# Tuning a minibinder against a Treponema UPF0235 protein

The target is UPF0235 protein DIC34_03085, from an unclassified Treponema.

Target sequence: MISMNQAGDRVLLEVKVVPSASRTEIVGEKDGKLRVRVAAAPEDGKANLELRTFFAKLLGCSKSAAELVRGEKSRIKTLAFPASAAERLQALIGISDTVPPLIHRIEKA

Its site centres on hydrophobic Ile26, Leu58, Leu92 and Ile95, bordered by charged Glu25, Glu87 and Arg88 and a loop beginning at Val99.

Starting binder, 87 residues: QNFLKKIKELAKEAEENGYDAVYLFLKQRLEALEEHEKSLSEEEFKILYNKMKNFFKLFFRERREKKRKKKKKKKKKKKKKKKKHKH

Predicted structure:
């Protein structure tokens, strides 16, 4: 089950990233983390920028409000969003938990 | 059956409104649902549809408010142009 942690006026989401994918997409959940393929190379912060941009668009917040707070050089990352995005983030997580068949595709890639 | 069609309609609406990230997310869930169509109950489809509808509703509510403000601004601008011609 994916957990969403509140830290002050922010909400935190843990993700596990597979870089250099053909497109950026949420593909499921594993070990309490949202699994995300990212259409950018891991180098020079490109994957981090793509990840932040992707979630900002999904949650309807600015890219600067979607902050990478942990895991800059790790496949396991923590993103922070304004608390005003919490309802949309909760809805996104709820969909991602319901049918996770794409997680097996990620593990084989 | 009807809920899978409704989910397809939600994804199409997201694409038509230019919500590329939302469209891609819904499309992926739709692809997964189609792969498992025979193994899922109608109740499971209903639950997922309601979750997707709620997620889209949050975006649609924000966009609908922006359209209302834009329409009011356009109407107000039209009235100002008419007054300028009078003066």
């Amino acid at each position: 089950m994916i957990s969403m942690n509140q830290a002050g006026d922010r909400v935190l989401l843990e993700v596990k990233v597979v870089p250099s994918a053909s497109r950026t997409e949420i593909v499921g959940e594993k070990d309490g983390k949202l699994r995300v393929r990212v259409a950018a190379a891991p180098e020079d912060g490109k994957a981090n920028l793509e990840l932040r941009t992707f979630f900002a668009k999904l949650l309807g917040c600015s890219k600067s409000a979607a902050e990478l707070v942990r895991g800059e050089k790790s496949r396991i990352k923590t993103l922070a969003f304004p608390a005003s995005a919490a309802e949309r983030l909760q809805a996104l997580i709820g969909i991602s938990d319901t049918v996770p068949p794409l997680i097996h595709r990620i593990e084989k890639a | 059956q009807n809920f899978l069609k409704k989910i397809k309609e939600l994804a199409k609406e997201a694409e038509e409104n230019g919500y590329d990230a939302v469209y891609l997310f819904l499309k992926q869930r739709l692809e997964a649902l189609e792969e498992h169509e025979k193994s899922l109950s109608e109740e499971e489809f209903k639950i997922l549809y309601n979750k997707m509808k709620n997620f889209f509703k949050l975006f649609f509510r924000e966009r609908r408010e922006k359209k209302r403000k834009k329409k009011k601004k356009k109407k107000k601008k039209k009235k100002k142009k008419k007054k300028k011609h009078k003066h």

The binder covers this patch with Phe25 from helix 2 and Met52 and Phe55 from helix 3. All structures and binding changes here are computed predictions, not measurements. Each candidate is compared with the working design, the best so far. Residues belong to the binder unless marked as the target's.

## p.Leu33Lys/p.Leu58Ser/p.Arg61Gln/p.Glu62Gln

Problem: Is predicted binding lower or higher after these substitutions?

Solution: Lower, and the binder cannot be placed reliably. Leu58 on helix 3 rests against target Glu87 and Arg88, while the other three positions only graze the target. Serine may offer too little surface, but its effect is not isolated.

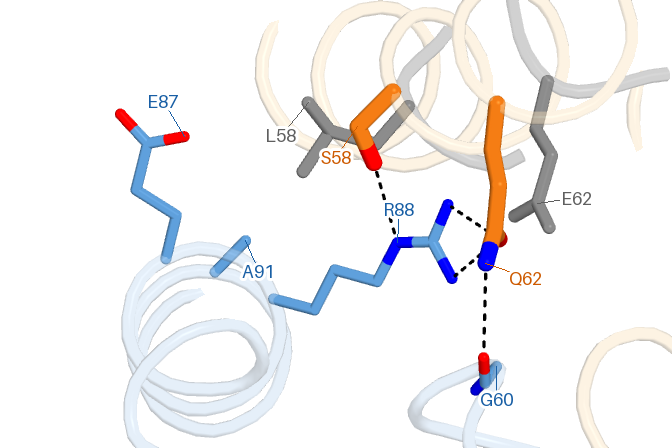
p.Leu58Ser/p.Glu62Gln near target Glu87 and Arg88, with old side chains gray, new ones orange and target residues blue. The close-ups each come from a single predicted structure, whose polar contacts are dashed; only those that persist from model to model count as bonds in the text.

## p.Ala32Val/p.Lys51Glu/p.Phe55Ile/p.Phe59Met

Problem: Does this combination weaken modelled binding?

Solution: Yes, it does, leaving no dependable pose. In the working design, Phe55 covers target Ala91, Leu92 and Ile95, and Phe59 meets target Arg88. Ala32 and Lys51 are peripheral, so suspicion falls on the helix 3 packing.

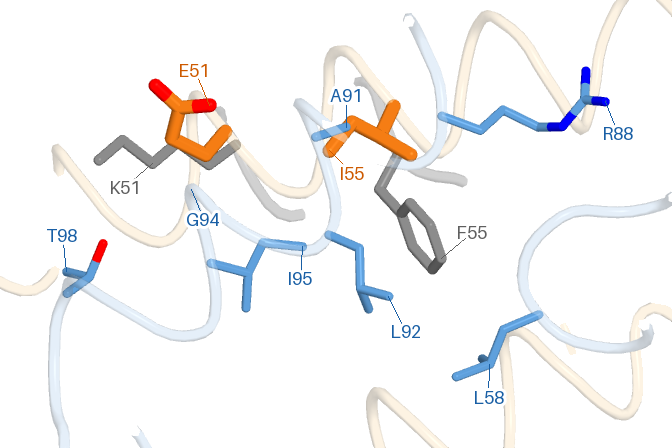
p.Phe55Ile/p.Lys51Glu overlaid on the earlier pose, near target Leu92, Ile95 and Thr98.

## p.Glu35Asp/p.Lys51Trp/p.Leu58Pro/p.Phe59Met

Problem: Does this set cost us anything in binding?

Solution: Yes, predicted binding drops and the docking becomes uncertain. Proline lacks a backbone amide hydrogen and may distort helix 3 where Leu58 meets target Glu87 and Arg88. The other substitutions, including a bulky tryptophan at the rim, could contribute.

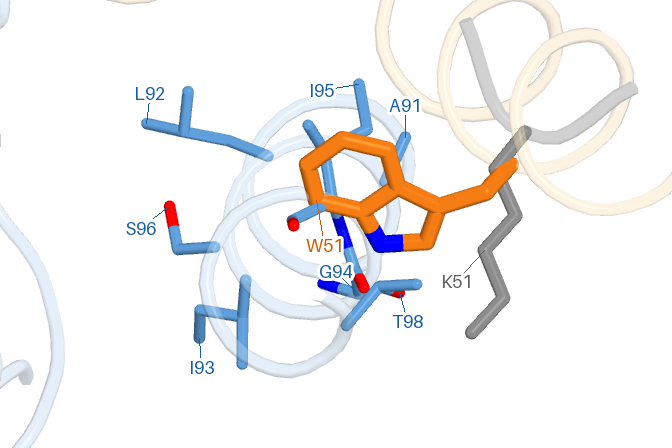
p.Lys51Trp overlaid on the earlier pose, near target Gly94, Ile95 and Thr98.

## p.His36Trp/p.Leu48Asn/p.Phe55Val/p.Phe59Asp

Problem: What is the verdict on this candidate?

Solution: Detrimental in the prediction, with no trustworthy placement. His36 normally touches target Pro101, Leu48 target Thr98, Phe55 the central patch and Phe59 target Arg88. Making the last three smaller or polar plausibly strips helix 3 of its hydrophobic face.

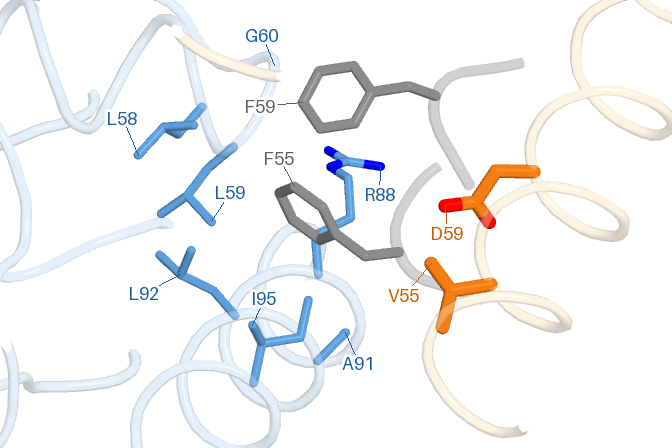
p.Phe55Val/p.Phe59Asp overlaid on the earlier pose, near target Arg88, Leu92 and Ile95.

## p.Phe55Ile

Problem: Would p.Phe55Ile alone make the binder better?

Solution: Probably not; it looks worse, and its computed pose is unreliable. Isoleucine is hydrophobic, but its short, branched shape may not span target Ala91, Leu92 and Ile95 as the ring does.

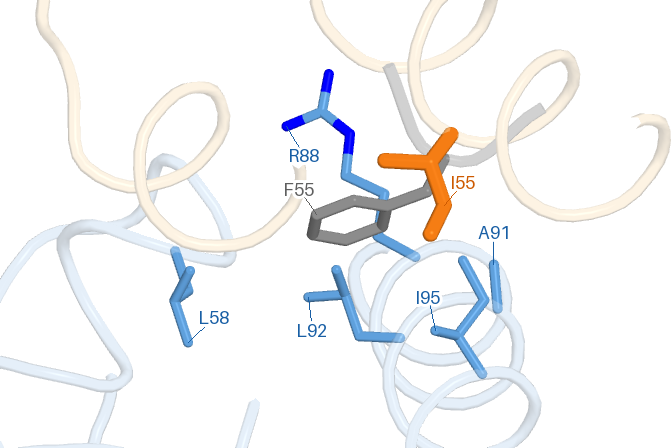
p.Phe55Ile beside target Ala91, Leu92 and Ile95.

## p.Phe55Met

Problem: Is expected binding lower or higher after p.Phe55Met?

Solution: Lower, again without a settled pose. Flexible methionine also fails to replace the ring, suggesting that this patch prefers a broad, flat side chain.

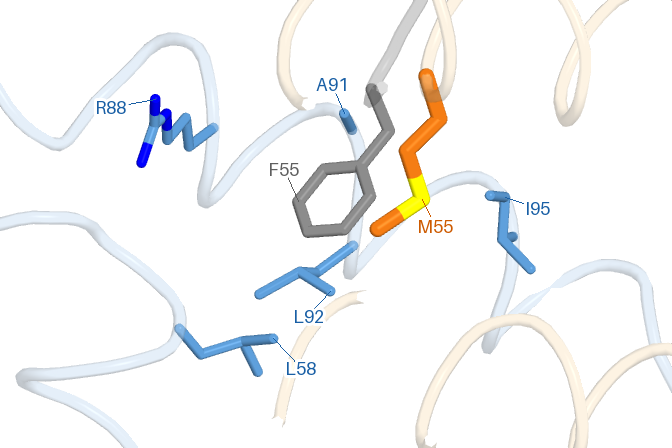
p.Phe55Met beside target Ala91, Leu92 and Ile95.

## p.Phe25Met

Problem: Does p.Phe25Met weaken predicted binding?

Solution: Yes, it does. Phe25 bridges target Ile26, on a strand, and target Leu92 and Ile95, on a helix. Slimmer methionine may fill that space poorly, though the model is too uncertain to show its contacts.

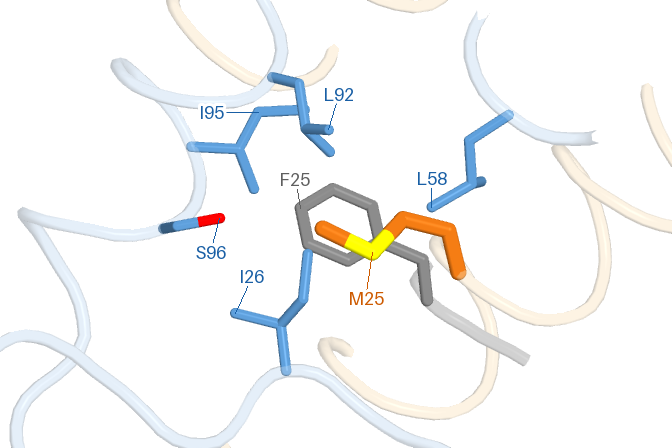
p.Phe25Met among target Ile26, Leu92 and Ile95.

## p.Phe25Ser/p.Arg29Val/p.Lys51Phe/p.Phe59Ile

Problem: Do these substitutions cost any binding?

Solution: Yes, computed binding falls, and no clear arrangement emerges. Serine removes the Phe25 ring, and valine cannot supply Arg29's hydrogen bond to the backbone of target Val99. Either loss could matter, but the four substitutions cannot be judged separately here.

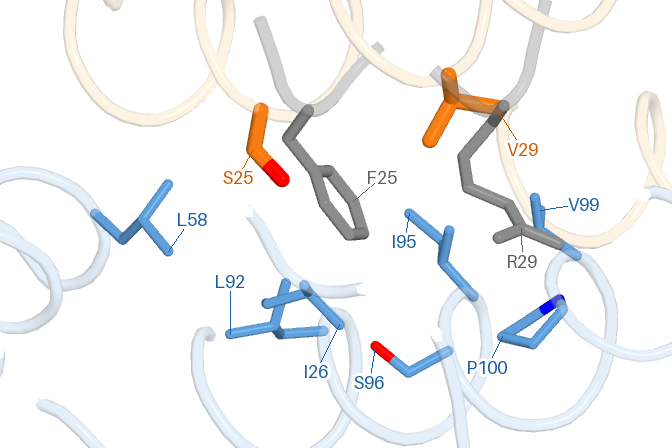
p.Arg29Val/p.Phe25Ser near target Ile26, Ile95 and Val99.

## p.Phe59Ile

Problem: What is the verdict on p.Phe59Ile alone?

Solution: Beneficial, as modelled. Ile59 keeps the contact with target Arg88 and adds target Leu59, so a branched aliphatic group seems to fit this corner better. Elsewhere, Phe55 reaches target Leu58, while Gln28 and Lys51 hydrogen-bond to the backbones of target Thr24 and Gly94, respectively. This becomes the working design.

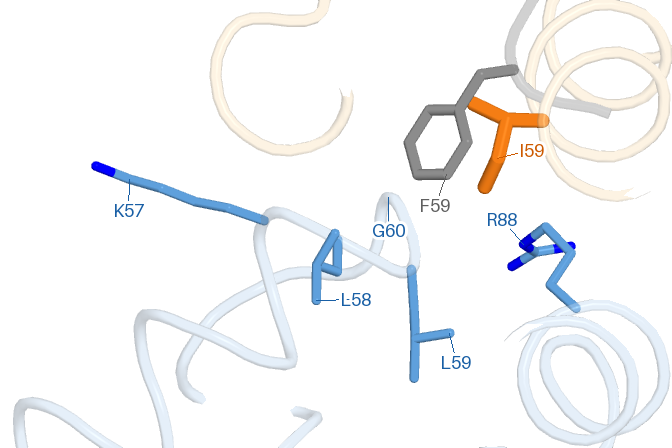
p.Phe59Ile beside target Leu59 and Arg88.

## p.His36Met/p.Leu58Val/p.Ile59Phe/p.Glu62Ser

Problem: Would this combination improve the binder?

Solution: Probably not; it looks far worse, with no credible predicted pose. It undoes Ile59, removes the charge behind Glu62's salt bridge to target Arg88, and alters Leu58, which leans on that same arginine. His36, now against target Arg105, changes too, so blame cannot be assigned.

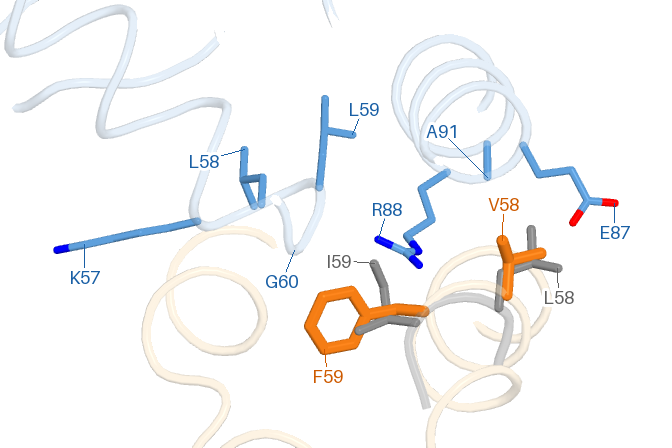
p.Ile59Phe/p.Leu58Val near target Leu59, Glu87 and Arg88.

## p.Ala21Val

Problem: Is predicted binding lower or higher after p.Ala21Val?

Solution: Much lower. Ala21 on helix 2 sits against target Lys57 and Leu58. Valine keeps both and adds target Phe54, yet Glu62 loses its packing against target Arg88. The extra bulk may wedge the binder out of position.

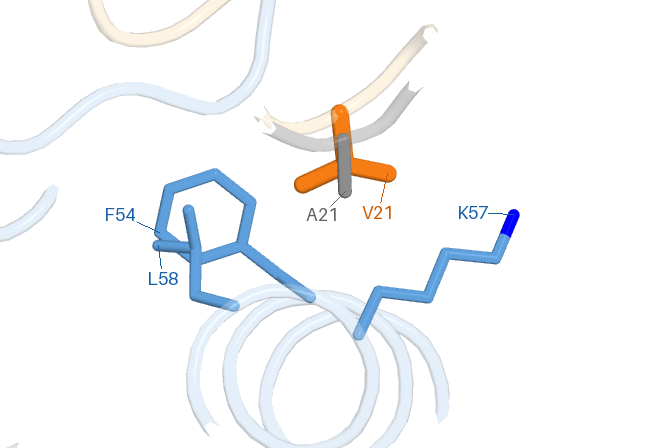
p.Ala21Val beside target Phe54, Lys57 and Leu58.

## p.Lys66Gln

Problem: Does p.Lys66Gln weaken binding?

Solution: No, it is predicted to strengthen it. Lys66 on helix 3 has no lasting partner, whereas glutamine hydrogen-bonds to the backbone of target Gly60. A neutral amide plausibly suits this exposed loop. His36 also regains target Pro101, and the substitution is carried forward.

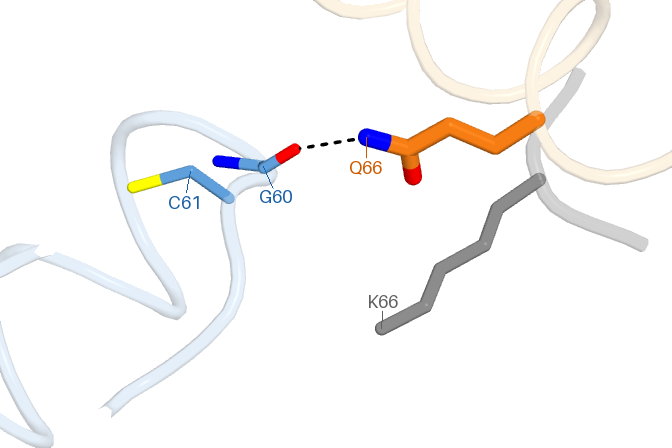
p.Lys66Gln near target Gly60 and Cys61, with the old binder overlaid on the new pose.

## p.Leu58Lys

Problem: Does p.Leu58Lys cost us anything?

Solution: Yes, a great deal of modelled binding, along with any reliable pose. Lysine might seem a match for target Glu87, but target Arg88 is adjacent. Leucine probably suits the nonpolar stems of both, where a positive charge risks repulsion.

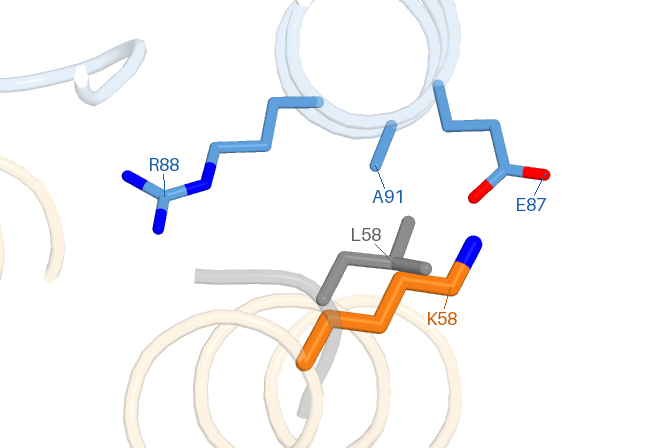
p.Leu58Lys beside target Glu87, Arg88 and Ala91.

## p.Lys6Arg/p.Gln28Ser/p.Leu48Ile/p.Arg61Lys

Problem: What is the verdict on this set?

Solution: Beneficial in the prediction. Where Gln28 lies against target Glu25, Ser28 hydrogen-bonds to it and to the backbone of target Ile26. Arg29 gains backbone bonds to target Ile26 and Val27, perhaps because helix 2 settles closer to the strand. Meanwhile, His36 stops packing against target Pro101 and Lys51 loses its bond to target Gly94.

Ile48 touches target Thr98 and Val99 just as leucine does, and positions 6 and 61 stay off the interface. No single substitution can be credited; all four enter the working design.

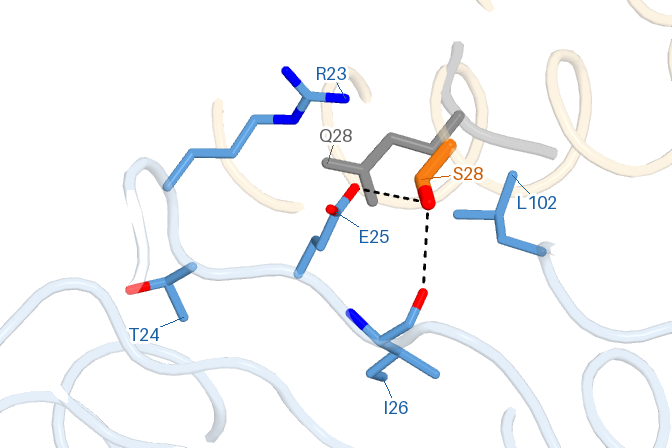
p.Gln28Ser beside target Glu25 and Ile26.

## p.Glu15Arg/p.Ser28Gln/p.Arg29Ile/p.Lys57Arg

Problem: Would these substitutions make the binder better?

Solution: Probably not; the prediction looks worse. Gln28 retains serine's hydrogen bonds, and positions 15 and 57 make no stable contact. Ile29 still touches target Val99 and Ile95 but loses arginine's bonds to the strand, a likely cause. Glu31's salt bridge to target Arg105 also disappears, and new contacts with target Ile106 and Glu107 apparently do not compensate.

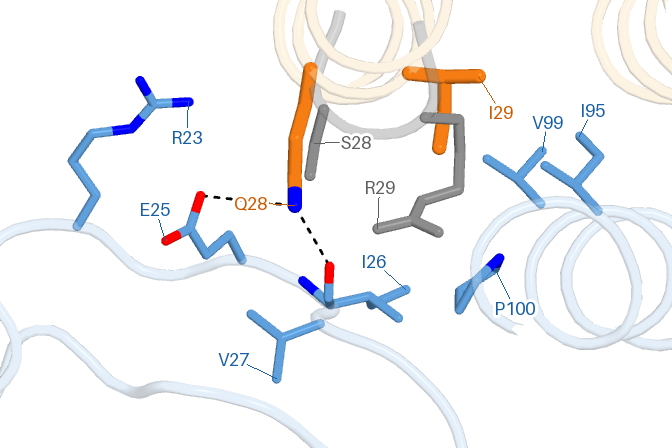
p.Arg29Ile/p.Ser28Gln near target Glu25, Ile26 and Val27.

## p.Ala21Val

Problem: In the current working design, is computed binding lower or higher after p.Ala21Val?

Solution: Much lower again. Valine adds target Phe54, but Ile59 leaves target Leu59, Glu62 stops packing against target Arg88, and Gln66 loses target Gly60. Crowding here seems to dislodge helix 3.

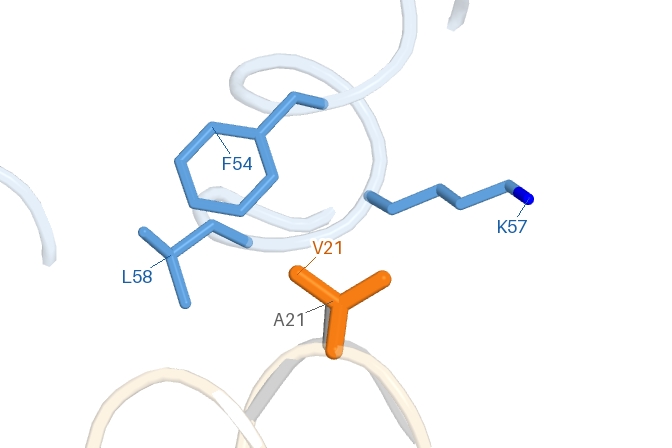
p.Ala21Val near target Phe54, Lys57 and Leu58.

## p.Ala32Gly/p.Glu35Asp/p.Leu40Val/p.Ile59Val

Problem: Does this candidate weaken predicted binding?

Solution: Yes, greatly. Every side chain shrinks. Gly32 only brushes target Leu102, as loop residue Val40 does target Pro100. Asp35 meets target His104 instead of target Leu102 and the Ile103 backbone, and Val59 no longer reaches target Leu59. Some hydrogen bonds to the strand also vanish. Together, the shorter residues probably leave the interface underfilled.

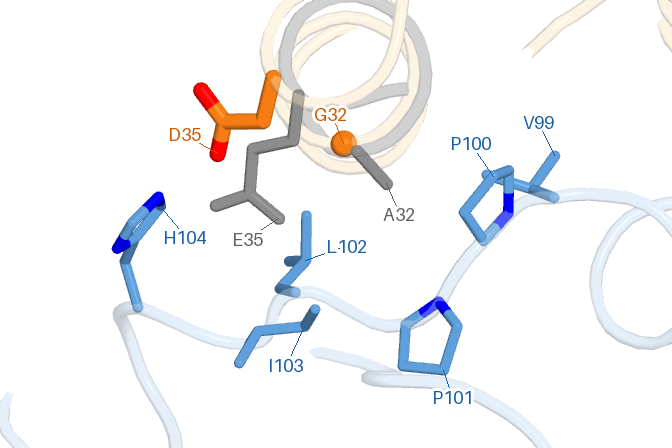
p.Glu35Asp/p.Ala32Gly near target Pro100, Leu102 and His104.

## The resulting design

The best design carries p.Lys6Arg/p.Gln28Ser/p.Leu48Ile/p.Phe59Ile/p.Arg61Lys/p.Lys66Gln. It is predicted to bind far better than the start, with a confidently modelled interface.

Final sequence: QNFLKRIKELAKEAEENGYDAVYLFLKSRLEALEEHEKSLSEEEFKIIYNKMKNFFKLIFKERREQKRKKKKKKKKKKKKKKKKHKH

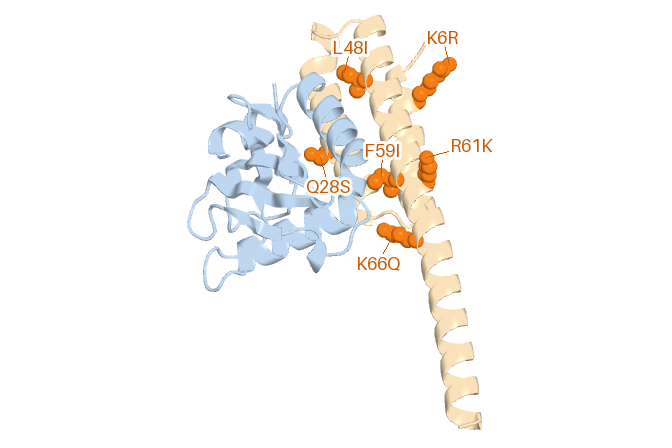
The final complex, with the target pale blue, the binder pale orange and side chains that differ from the start as orange spheres.

## What this target wants

The predictions favor aromatic rings at binder positions 25 and 55, over target Leu58, Leu92 and Ile95. Around them, they prefer small Ala21, nonpolar Leu58 against target Glu87 and Arg88, and Ile59 reaching target Leu59.

Polar contacts frame this core in the favored model. Ser28 and Arg29 bond to the target's Glu25–Val27 strand, and Gln66 to the backbone of target Gly60. Glu31 pairs with target Arg23 and Arg105, and Glu62 with target Arg88. Ala32, Glu35, His36 and Leu40 hold the target's Pro100–Ile103 stretch. Of these surrounding residues, only Gln66 is tested alone.

The predictions argue against extra bulk at binder position 21, positive charge at 58 and removing either central ring. Less certainly, they discourage replacing Arg29, putting proline in helix 3 or shortening several rim side chains together.